The starting design is a 125-residue nanobody against a GIY-YIG domain-containing protein from Verrucomicrobiota. Every structure and outcome here is a computed prediction, and none comes from an assay.

Target sequence: MASVYILQGTTGRYYIGCTEDIEKRVTRHNSGMVHSTKRIGLPVSLIAYCNVEDMAKARTLEAKLKSWKNSKKALQCIRSFNP

Starting nanobody: QVQLQESGGGLVQAGGSLRLSCAASGHTRRILAMGWFRQAPGKEREFVGAIALIGGITSYADSVKDRFTISRDNAKNTVYLEMNNLKPEDTAVYYCAAAEASRTTDAAMRLADYWGQGTQVTVSS

Predicted starting complex, target first:
Amino acid sequence: MASVYILQGTTGRYYIGCTEDIEKRVTRHNSGMVHSTKRIGLPVSLIAYCNVEDMAKARTLEAKLKSWKNSKKALQCIRSFNP
Amino acid sequence: QVQLQESGGGLVQAGGSLRLSCAASGHTRRILAMGWFRQAPGKEREFVGAIALIGGITSYADSVKDRFTISRDNAKNTVYLEMNNLKPEDTAVYYCAAAEASRTTDAAMRLADYWGQGTQVTVSS
């Protein structure tokens, strides 16, 4: 099982990612050890996630969401998996 | 669509301890934060504290910092409030709140999507 997730930083900007362990990943983002999320402002808040069968599907969904260059659309998509 | 059930309230003497529980049931997959507010007679509802269900970040009101601890058990969809060194001014109805966003600040939790019925905590001197 893997997850695709959206974080929002204190700047209001979003970050989209995927992981095999959402707990560890969110903790790592908030530790300040992830340069890509430091740019959106710490601490980051998890605002949505969804579970998928494996990392291959997670990476595919993540890439699709990022390709839209539209964080609102990405958020709506992830939330549709958790009605 | 989400129900919150509080338990653990009661009467306790000053200096004592209580542990409150809030169990979430129903469509809980979108719940990302849970927390506690309290309301004493004649006063406005006051933030106590909250926890992010993923990542575990906590926030507390200054008045309870170092005396109260919030913890979670995600397998049971439950959060706890451990209250130590209780004082008469802690007397209130304690409400559980649950939100679909993970921010644990007072302002964010006041906008929580779901609220419990409350449990009375009475601290006698």

Residues are numbered sequentially along each chain, not by an antibody scheme. The nanobody sits across a target strand and the neighbouring helix. From CDR1, L32 rests on the target's L46, I47 and Y49, while R30 reaches N82 near its C-terminus. From CDR2, I54 lies against target I22, E23, V26 and L46, and I57 meets target N30. The target's E23 takes a hydrogen bond from the G55 backbone and forms a salt bridge with framework R72. In CDR3, S102 hydrogen-bonds to the backbone of target L46.

Each design changes the parent sequence, meaning the best one so far. All changes are in the nanobody.

## Design 1: L32F, L53A, E100D

L32 sits on target L46, I47 and Y49, while L53 only grazes target E23, and E100 grazes I47 and R79. If these changes are tested, the prediction is that they should come out far behind the parent sequence. No reliable pose emerges. Phenylalanine may be too bulky for the leucine's place, though the other changes could share the blame.

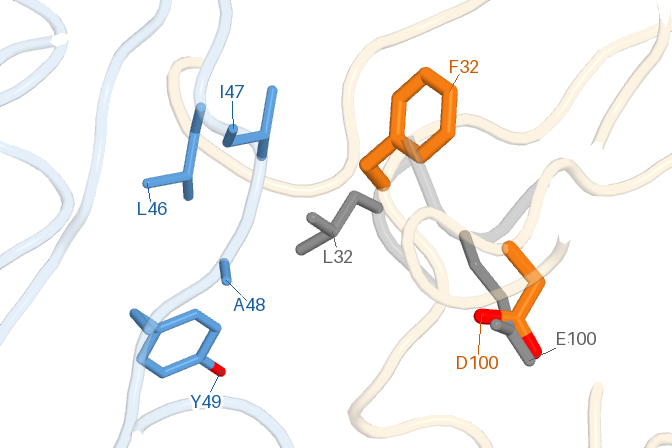
L32F and E100D near target L46, I47 and Y49, laid onto the parent's pose, with old side chains gray, new ones orange and target residues blue. Dashes in these pictures mark polar contacts in a single prediction; the text goes by what most predictions agree on, which may be fewer bonds.

## Design 2: R30F, L53I, I57Y

R30 lies against target N82, L53 brushes target E23, and I57 rests on target N30. The modelled complex with this variant is less tight than the parent's, and its arrangement is uncertain. Aromatic rings at 30 and 57 may suit their polar neighbours poorly, but neither change is isolated.

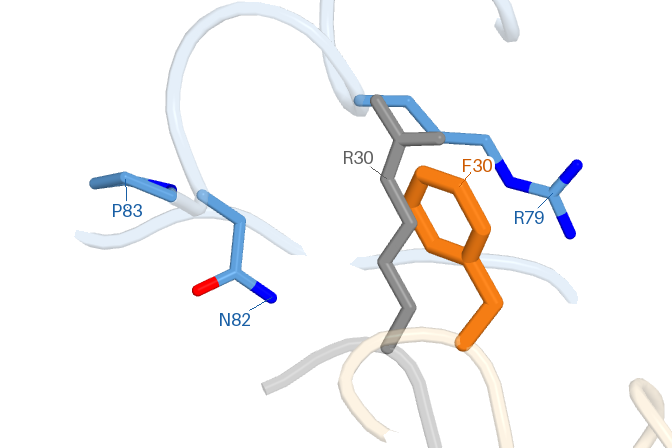
R30F beside target R79, N82 and P83.

## Design 3: R29Y, L53W, A101G

These residues make only glancing contact: R29 with target N82, L53 with target E23, and A101 with target L46. According to the prediction, the variant binds far worse than the parent sequence. It has no dependable pose, and such light contacts do not explain the loss. Tryptophan might crowd CDR2, or glycine loosen CDR3.

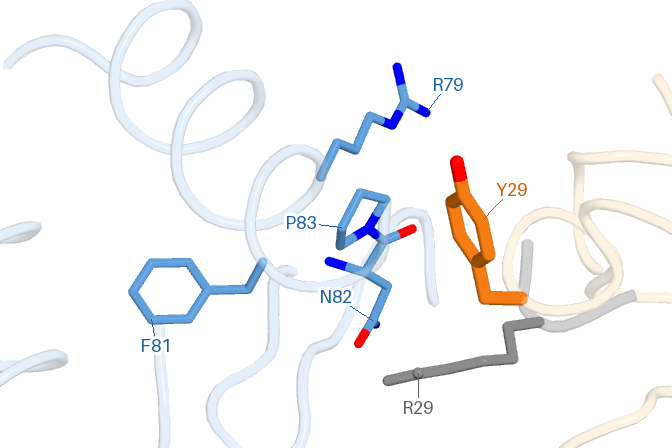
R29Y beside target R79, F81, N82 and P83.

## Design 4: A101N

A101 just reaches target L46. Tested alone, A101N is expected to come out level with the parent sequence, which stays in place. The asparagine skims target S45, L46 and I47, so there appears to be room for a larger, polar side chain, with little to gain from it alone.

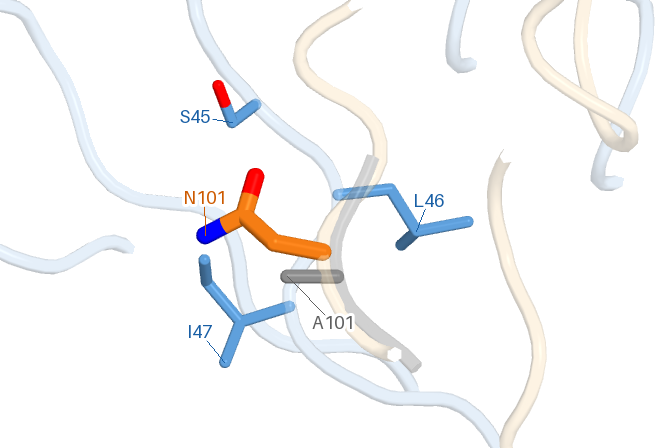
A101N beside target S45, L46 and I47.

## Design 5: I57M, E100L, A101N

I57 rests on target N30, E100 grazes target I47 and R79, and A101 grazes target L46. The complex with this variant is predicted to be tighter, and it becomes the parent sequence.

M57 holds no steady contact, L100 grazes the same residues as the glutamate, and N101 brushes target L46 and I47. These contacts do not account for the gain. Since A101N alone is neutral, the benefit probably involves one of the other changes or the combination. An uncharged side chain may be easier to accommodate beside target I47.

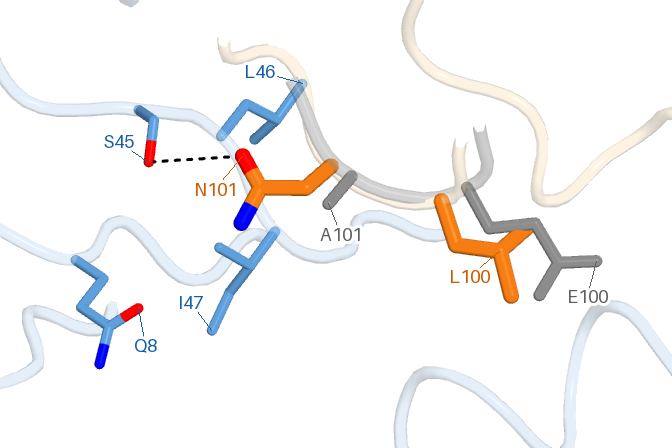
A101N and E100L near target S45, L46 and I47.

## Design 6: R30D, L32R, I54V

In the new parent, R30 hydrogen-bonds to the backbone of target R79 and N82. L32 covers target L46, I47 and Y49, and I54 touches I22, E23, V26, L46 and Y49. The prediction has this variant binding far worse than the parent sequence, with no trustworthy pose. Each change is a plausible cause: aspartate cannot donate arginine's hydrogen bonds, R32 brings charge to a hydrophobic patch, and valine fills less space than isoleucine.

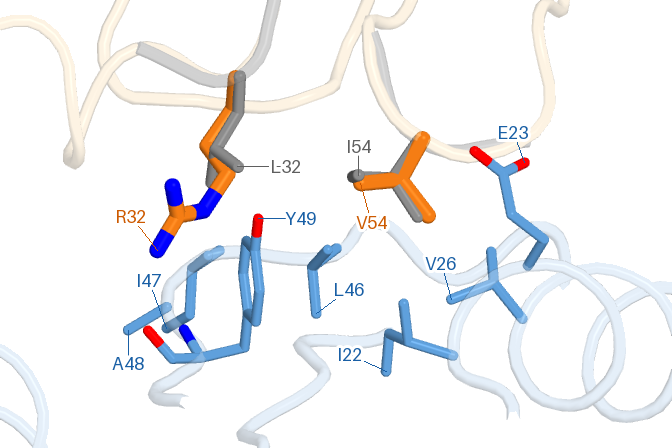
I54V and L32R laid onto the parent's pose, near target I22, V26, L46, I47 and Y49.

## Design 7: I54R, G55Q, L100P

I54 lies between the target's helix and strand, the G55 backbone bonds to target E23, and L100 skims target I47 and R79. If tested, this set is expected to finish far behind the parent sequence. The model cannot place it with confidence. Arginine is probably ill suited to the largely nonpolar site at 54, and losing a glycine or adding a proline could distort either loop.

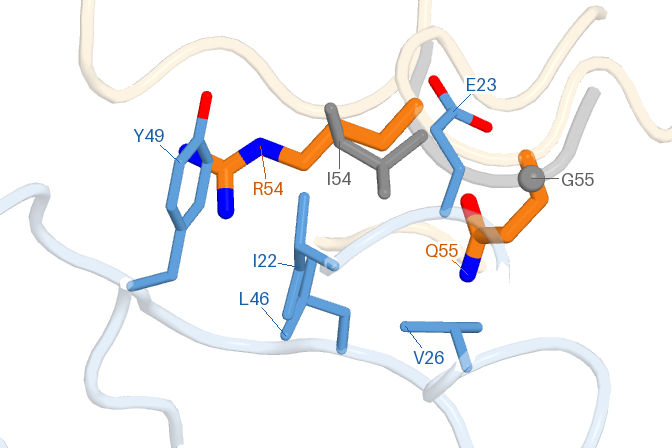
I54R and G55Q laid onto the parent's pose, near target I22, E23, V26 and L46.

## Design 8: R30K, L100M

R30 bonds to the backbone of target R79 and N82, while L100 has only its light contact with I47 and R79. The computed complex is much less tight than the parent's, and no clear pose is found. Both changes are conservative, but R30K alters the more engaged residue. Positive charge may not be enough there, since lysine lacks the broad guanidinium group that can bridge backbone carbonyls.

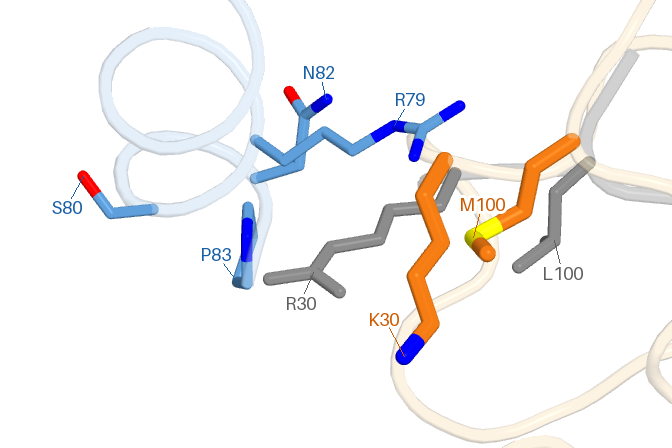
R30K and L100M near target R79, N82 and P83.

## Design 9: R103N

R103, in CDR3, lies against target S45. According to the prediction, R103N binds better than the parent sequence, and it is carried forward. The asparagine only brushes S45, so this isolated change gains while making less contact. The long, charged arginine may cost more to confine at the edge of the strand than its contact returns.

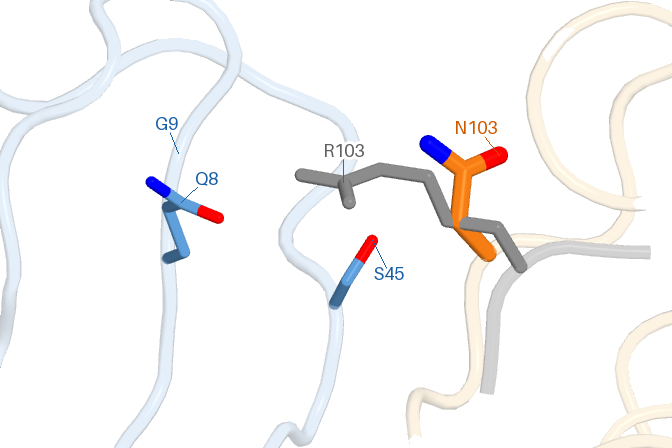
R103N beside target Q8, G9 and S45.

## Design 10: R30F, N103F

R30 both bonds to and rests on target R79 and N82, and N103 brushes target S45. If tested, the pair should fall far behind the parent sequence, by this prediction. No reliable pose results. Phenylalanine cannot supply the hydrogen bonds of R30, and a ring at 103 may restore unhelpful bulk.

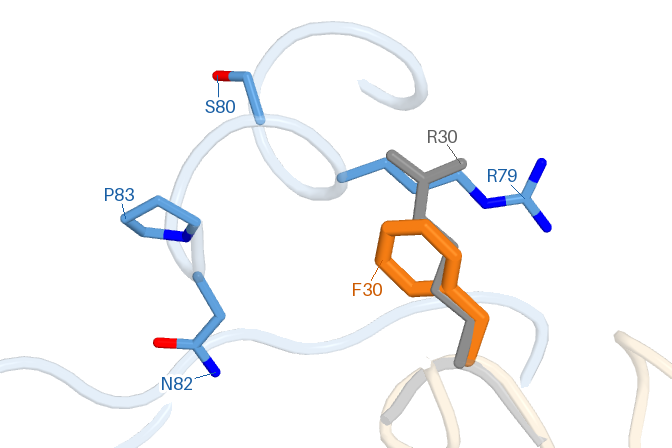
R30F beside target R79, S80, N82 and P83.

## Design 11: M57R, S102G

In the current parent, M57 rests on target N30. S102 pairs backbone to backbone with target L46, and also packs against it and makes a further hydrogen bond to its backbone. The complex with this variant is predicted to be tighter, so both changes enter the parent sequence.

R57 now lies on target P43, and G102 keeps only the backbone pairing with L46. Elsewhere, R30 gains contact with target P83 and I54 loses target Y49. Glycine may let CDR3 settle more comfortably along the strand, though this design cannot separate its effect from that of R57.

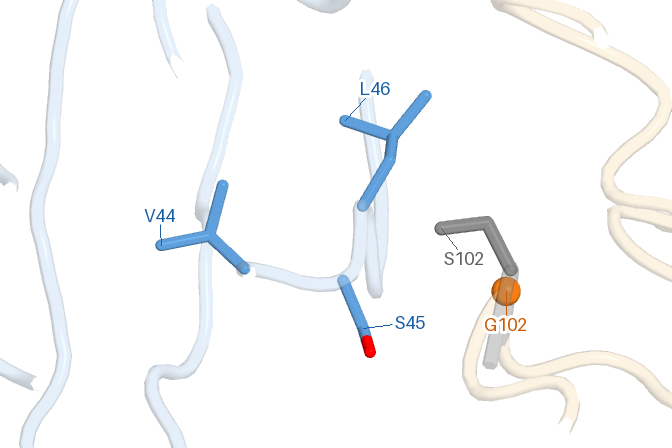
S102G beside target V44, S45 and L46.

## Design 12: R57M, L100H, T104V

R57 rests on target P43, L100 grazes target I47 and R79, and T104 has no lasting contact. The prediction shows this variant binding about as well as the parent sequence, which is kept. M57 touches target N30 and P43, H100 grazes what leucine did, and V104 stays clear of the target. These positions seem to be peripheral and fairly tolerant.

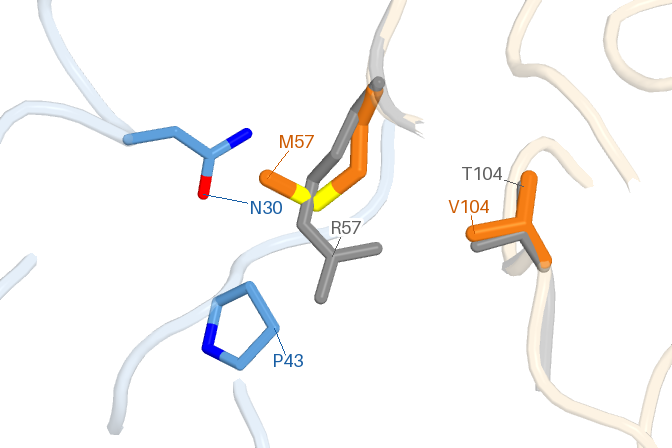
R57M and T104V, with target N30 and P43.

## Design 13: L32V, I54P, G102D

L32 and I54 cover the hydrophobic patch around target L46, and G102 pairs with that residue's backbone. If tested, these changes are expected to land far behind the parent sequence. The pose is unresolved. Valine may fall short of the strand, proline may bend CDR2, and aspartate puts a charge beside the backbone pairing.

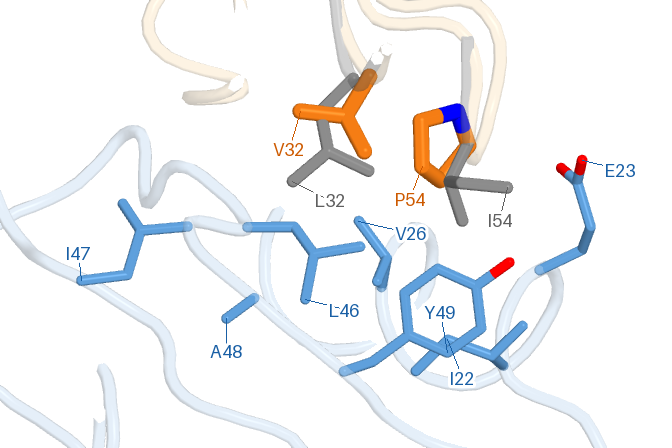
I54P and L32V laid onto the parent's pose, near target I22, V26, L46, I47 and Y49.

## Design 14: R29H, R57K, L100S

R29 now hydrogen-bonds to the backbone of target P83, R57 rests on target P43, and L100 skims target I47 and R79. The modelled complex is less tight than the parent's. H29 rests on target N82 and bonds to its backbone instead, while K57 and S100 keep their predecessors' contacts. Losing arginine's reach and charge at the target's C-terminus may matter, as may the smaller side chain at 100.

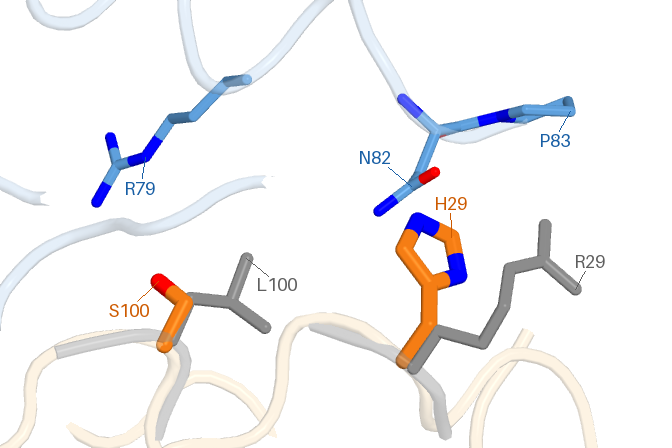
R29H and L100S near target R79, N82 and P83.

## Design 15: R57M, L111R

R57 lies on target P43, and L111 makes no steady contact. According to the prediction, the variant binds much as the parent sequence does, and it is not adopted. M57 again touches target N30 and P43, and R111 stays off the target. With methionine twice tolerated at 57, S102G looks the likelier source of the gain in design 11, although it is never tried alone.

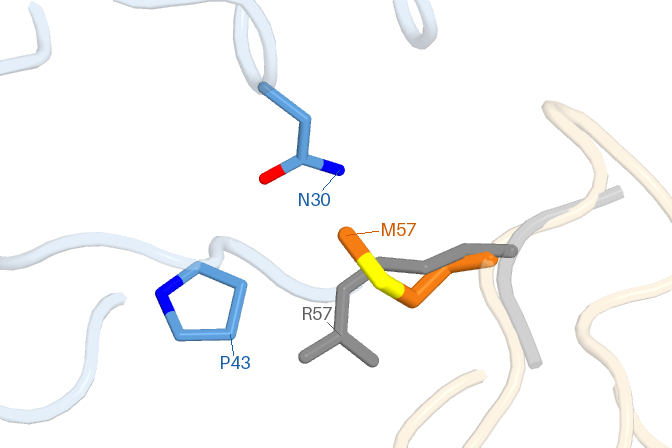
R57M beside target N30 and P43.

## Design 16: R30W, I54F

R30 bonds to the backbone of target R79 and N82 and rests on N82 and P83. I54 contacts target I22, E23, V26 and L46. If tested, this pair is predicted to come out far behind the parent sequence.

The pose shifts. W30 still lies on N82 and P83 but loses the hydrogen bonds. F54 keeps I22 and L46 and reaches Y49, while leaving E23 and V26. Large rings thus find contacts, but apparently at the expense of polar anchoring and the fit against the helix.

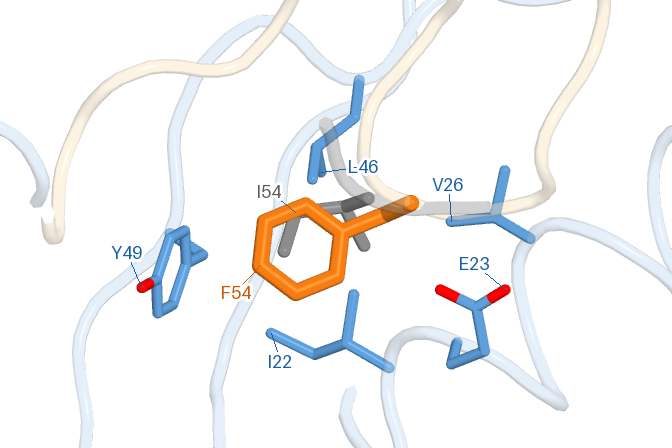
I54F among target I22, E23, V26, L46 and Y49.

## Design 17: R30Y, L100W

R30 holds the target's tail from R79 to P83, and L100 brushes target I47 and R79. The computed complex is far less tight than the parent's and has no dependable pose. Tyrosine's hydroxyl is probably no substitute for the guanidinium group, and tryptophan may crowd the same region.

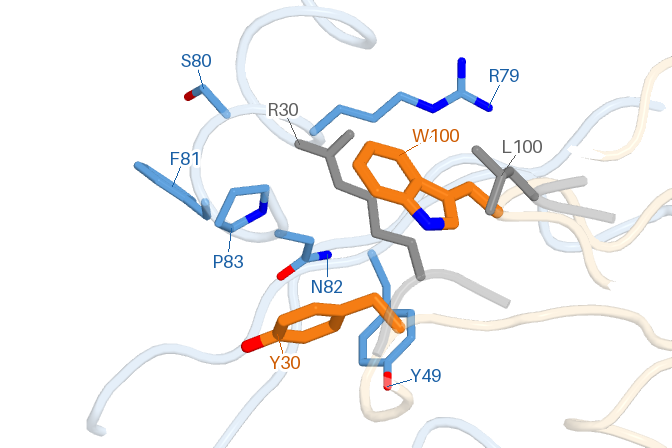
R30Y and L100W near target Y49, R79, N82 and P83.

## Design 18: I54G, N103V

I54 sits against target I22, E23, V26 and L46, while N103 only skims target S45. The prediction has this variant binding far worse than the parent sequence, with its placement uncertain. Glycine removes the side chain that spans helix and strand, which seems the likelier cause, though N103V may contribute.

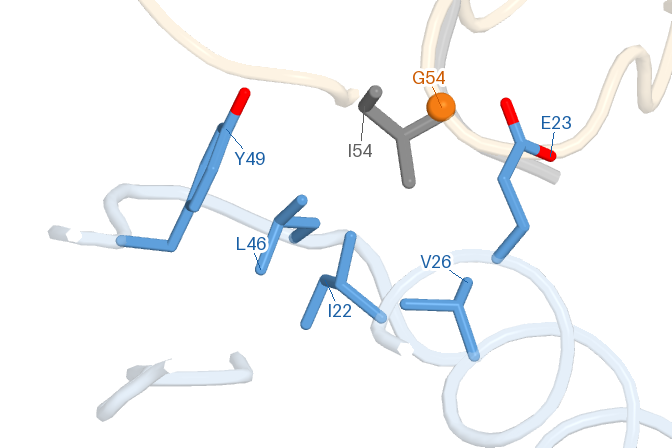
I54G laid onto the parent's pose, near target I22, E23, V26 and L46.

## Design 19: R29Y, I54T, N101I

R29 bonds to the backbone of target P83, I54 fills its site beside target I22, V26 and L46, and N101 now rests on target I47. If tested, these changes are expected to finish far behind the parent sequence. No convincing pose appears. Threonine is branched like isoleucine but smaller and polar, so it may fill the site poorly, and R29Y may forfeit the bond to P83.

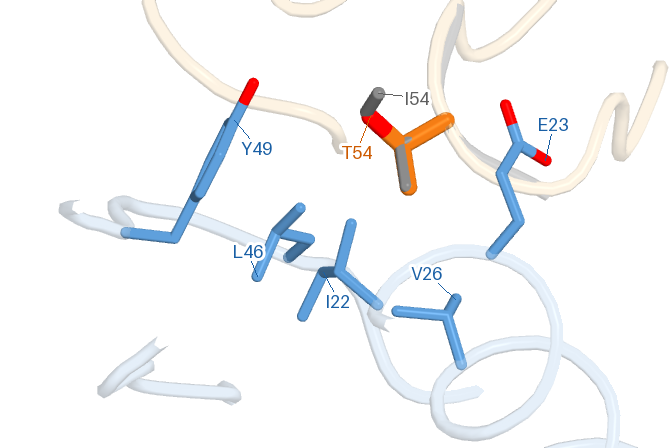
I54T laid onto the parent's pose, near target I22, E23, V26 and L46.

## The final design

The best overall is design 11, which carries I57R, E100L, A101N, S102G and R103N relative to the start. It is predicted to bind far better than the starting nanobody, and its interface is modelled with confidence.

Final sequence: QVQLQESGGGLVQAGGSLRLSCAASGHTRRILAMGWFRQAPGKEREFVGAIALIGGRTSYADSVKDRFTISRDNAKNTVYLEMNNLKPEDTAVYYCAAALNGNTTDAAMRLADYWGQGTQVTVSS

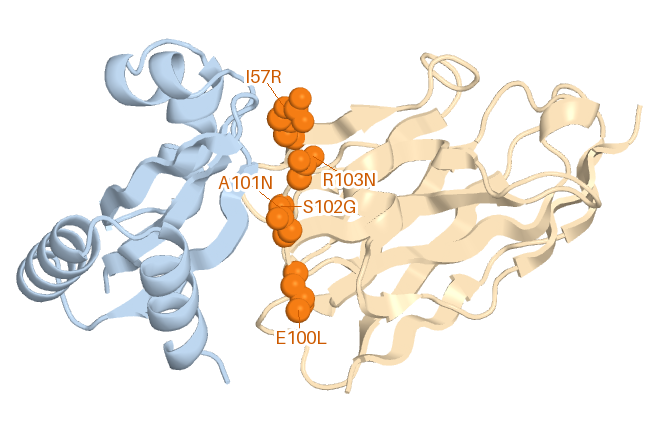
The whole final complex, with the target pale blue, the nanobody pale orange and the side chains that differ from the start as orange spheres.

## What this target wants

The predictions favor medium-sized aliphatic side chains on the patch around target L46: the nanobody's L32 against L46, I47 and Y49, and its I54 against I22, V26 and L46. At the target's C-terminal tail they favor arginine, with R30 bonding to the backbone of R79 and N82 and, on thinner evidence, R29 to that of P83. The G55 backbone bond and R72 salt bridge to target E23 are present in both the starting and final designs and look worth keeping.

Along the target's strand, the favored CDR3 has glycine at 102, pairing with the L46 backbone, and asparagine in place of arginine at 103. There is more latitude at 57, where arginine or methionine serves, at 100, where leucine or histidine does, and at 101, which accepts alanine or asparagine.

Every design that replaces R30, L32 or I54 is predicted to bind worse, though always alongside other changes, so individual blame remains an inference. The predictions argue against aromatic rings, aspartate or even lysine at 30, and against making 32 or 54 smaller, bulkier or more polar.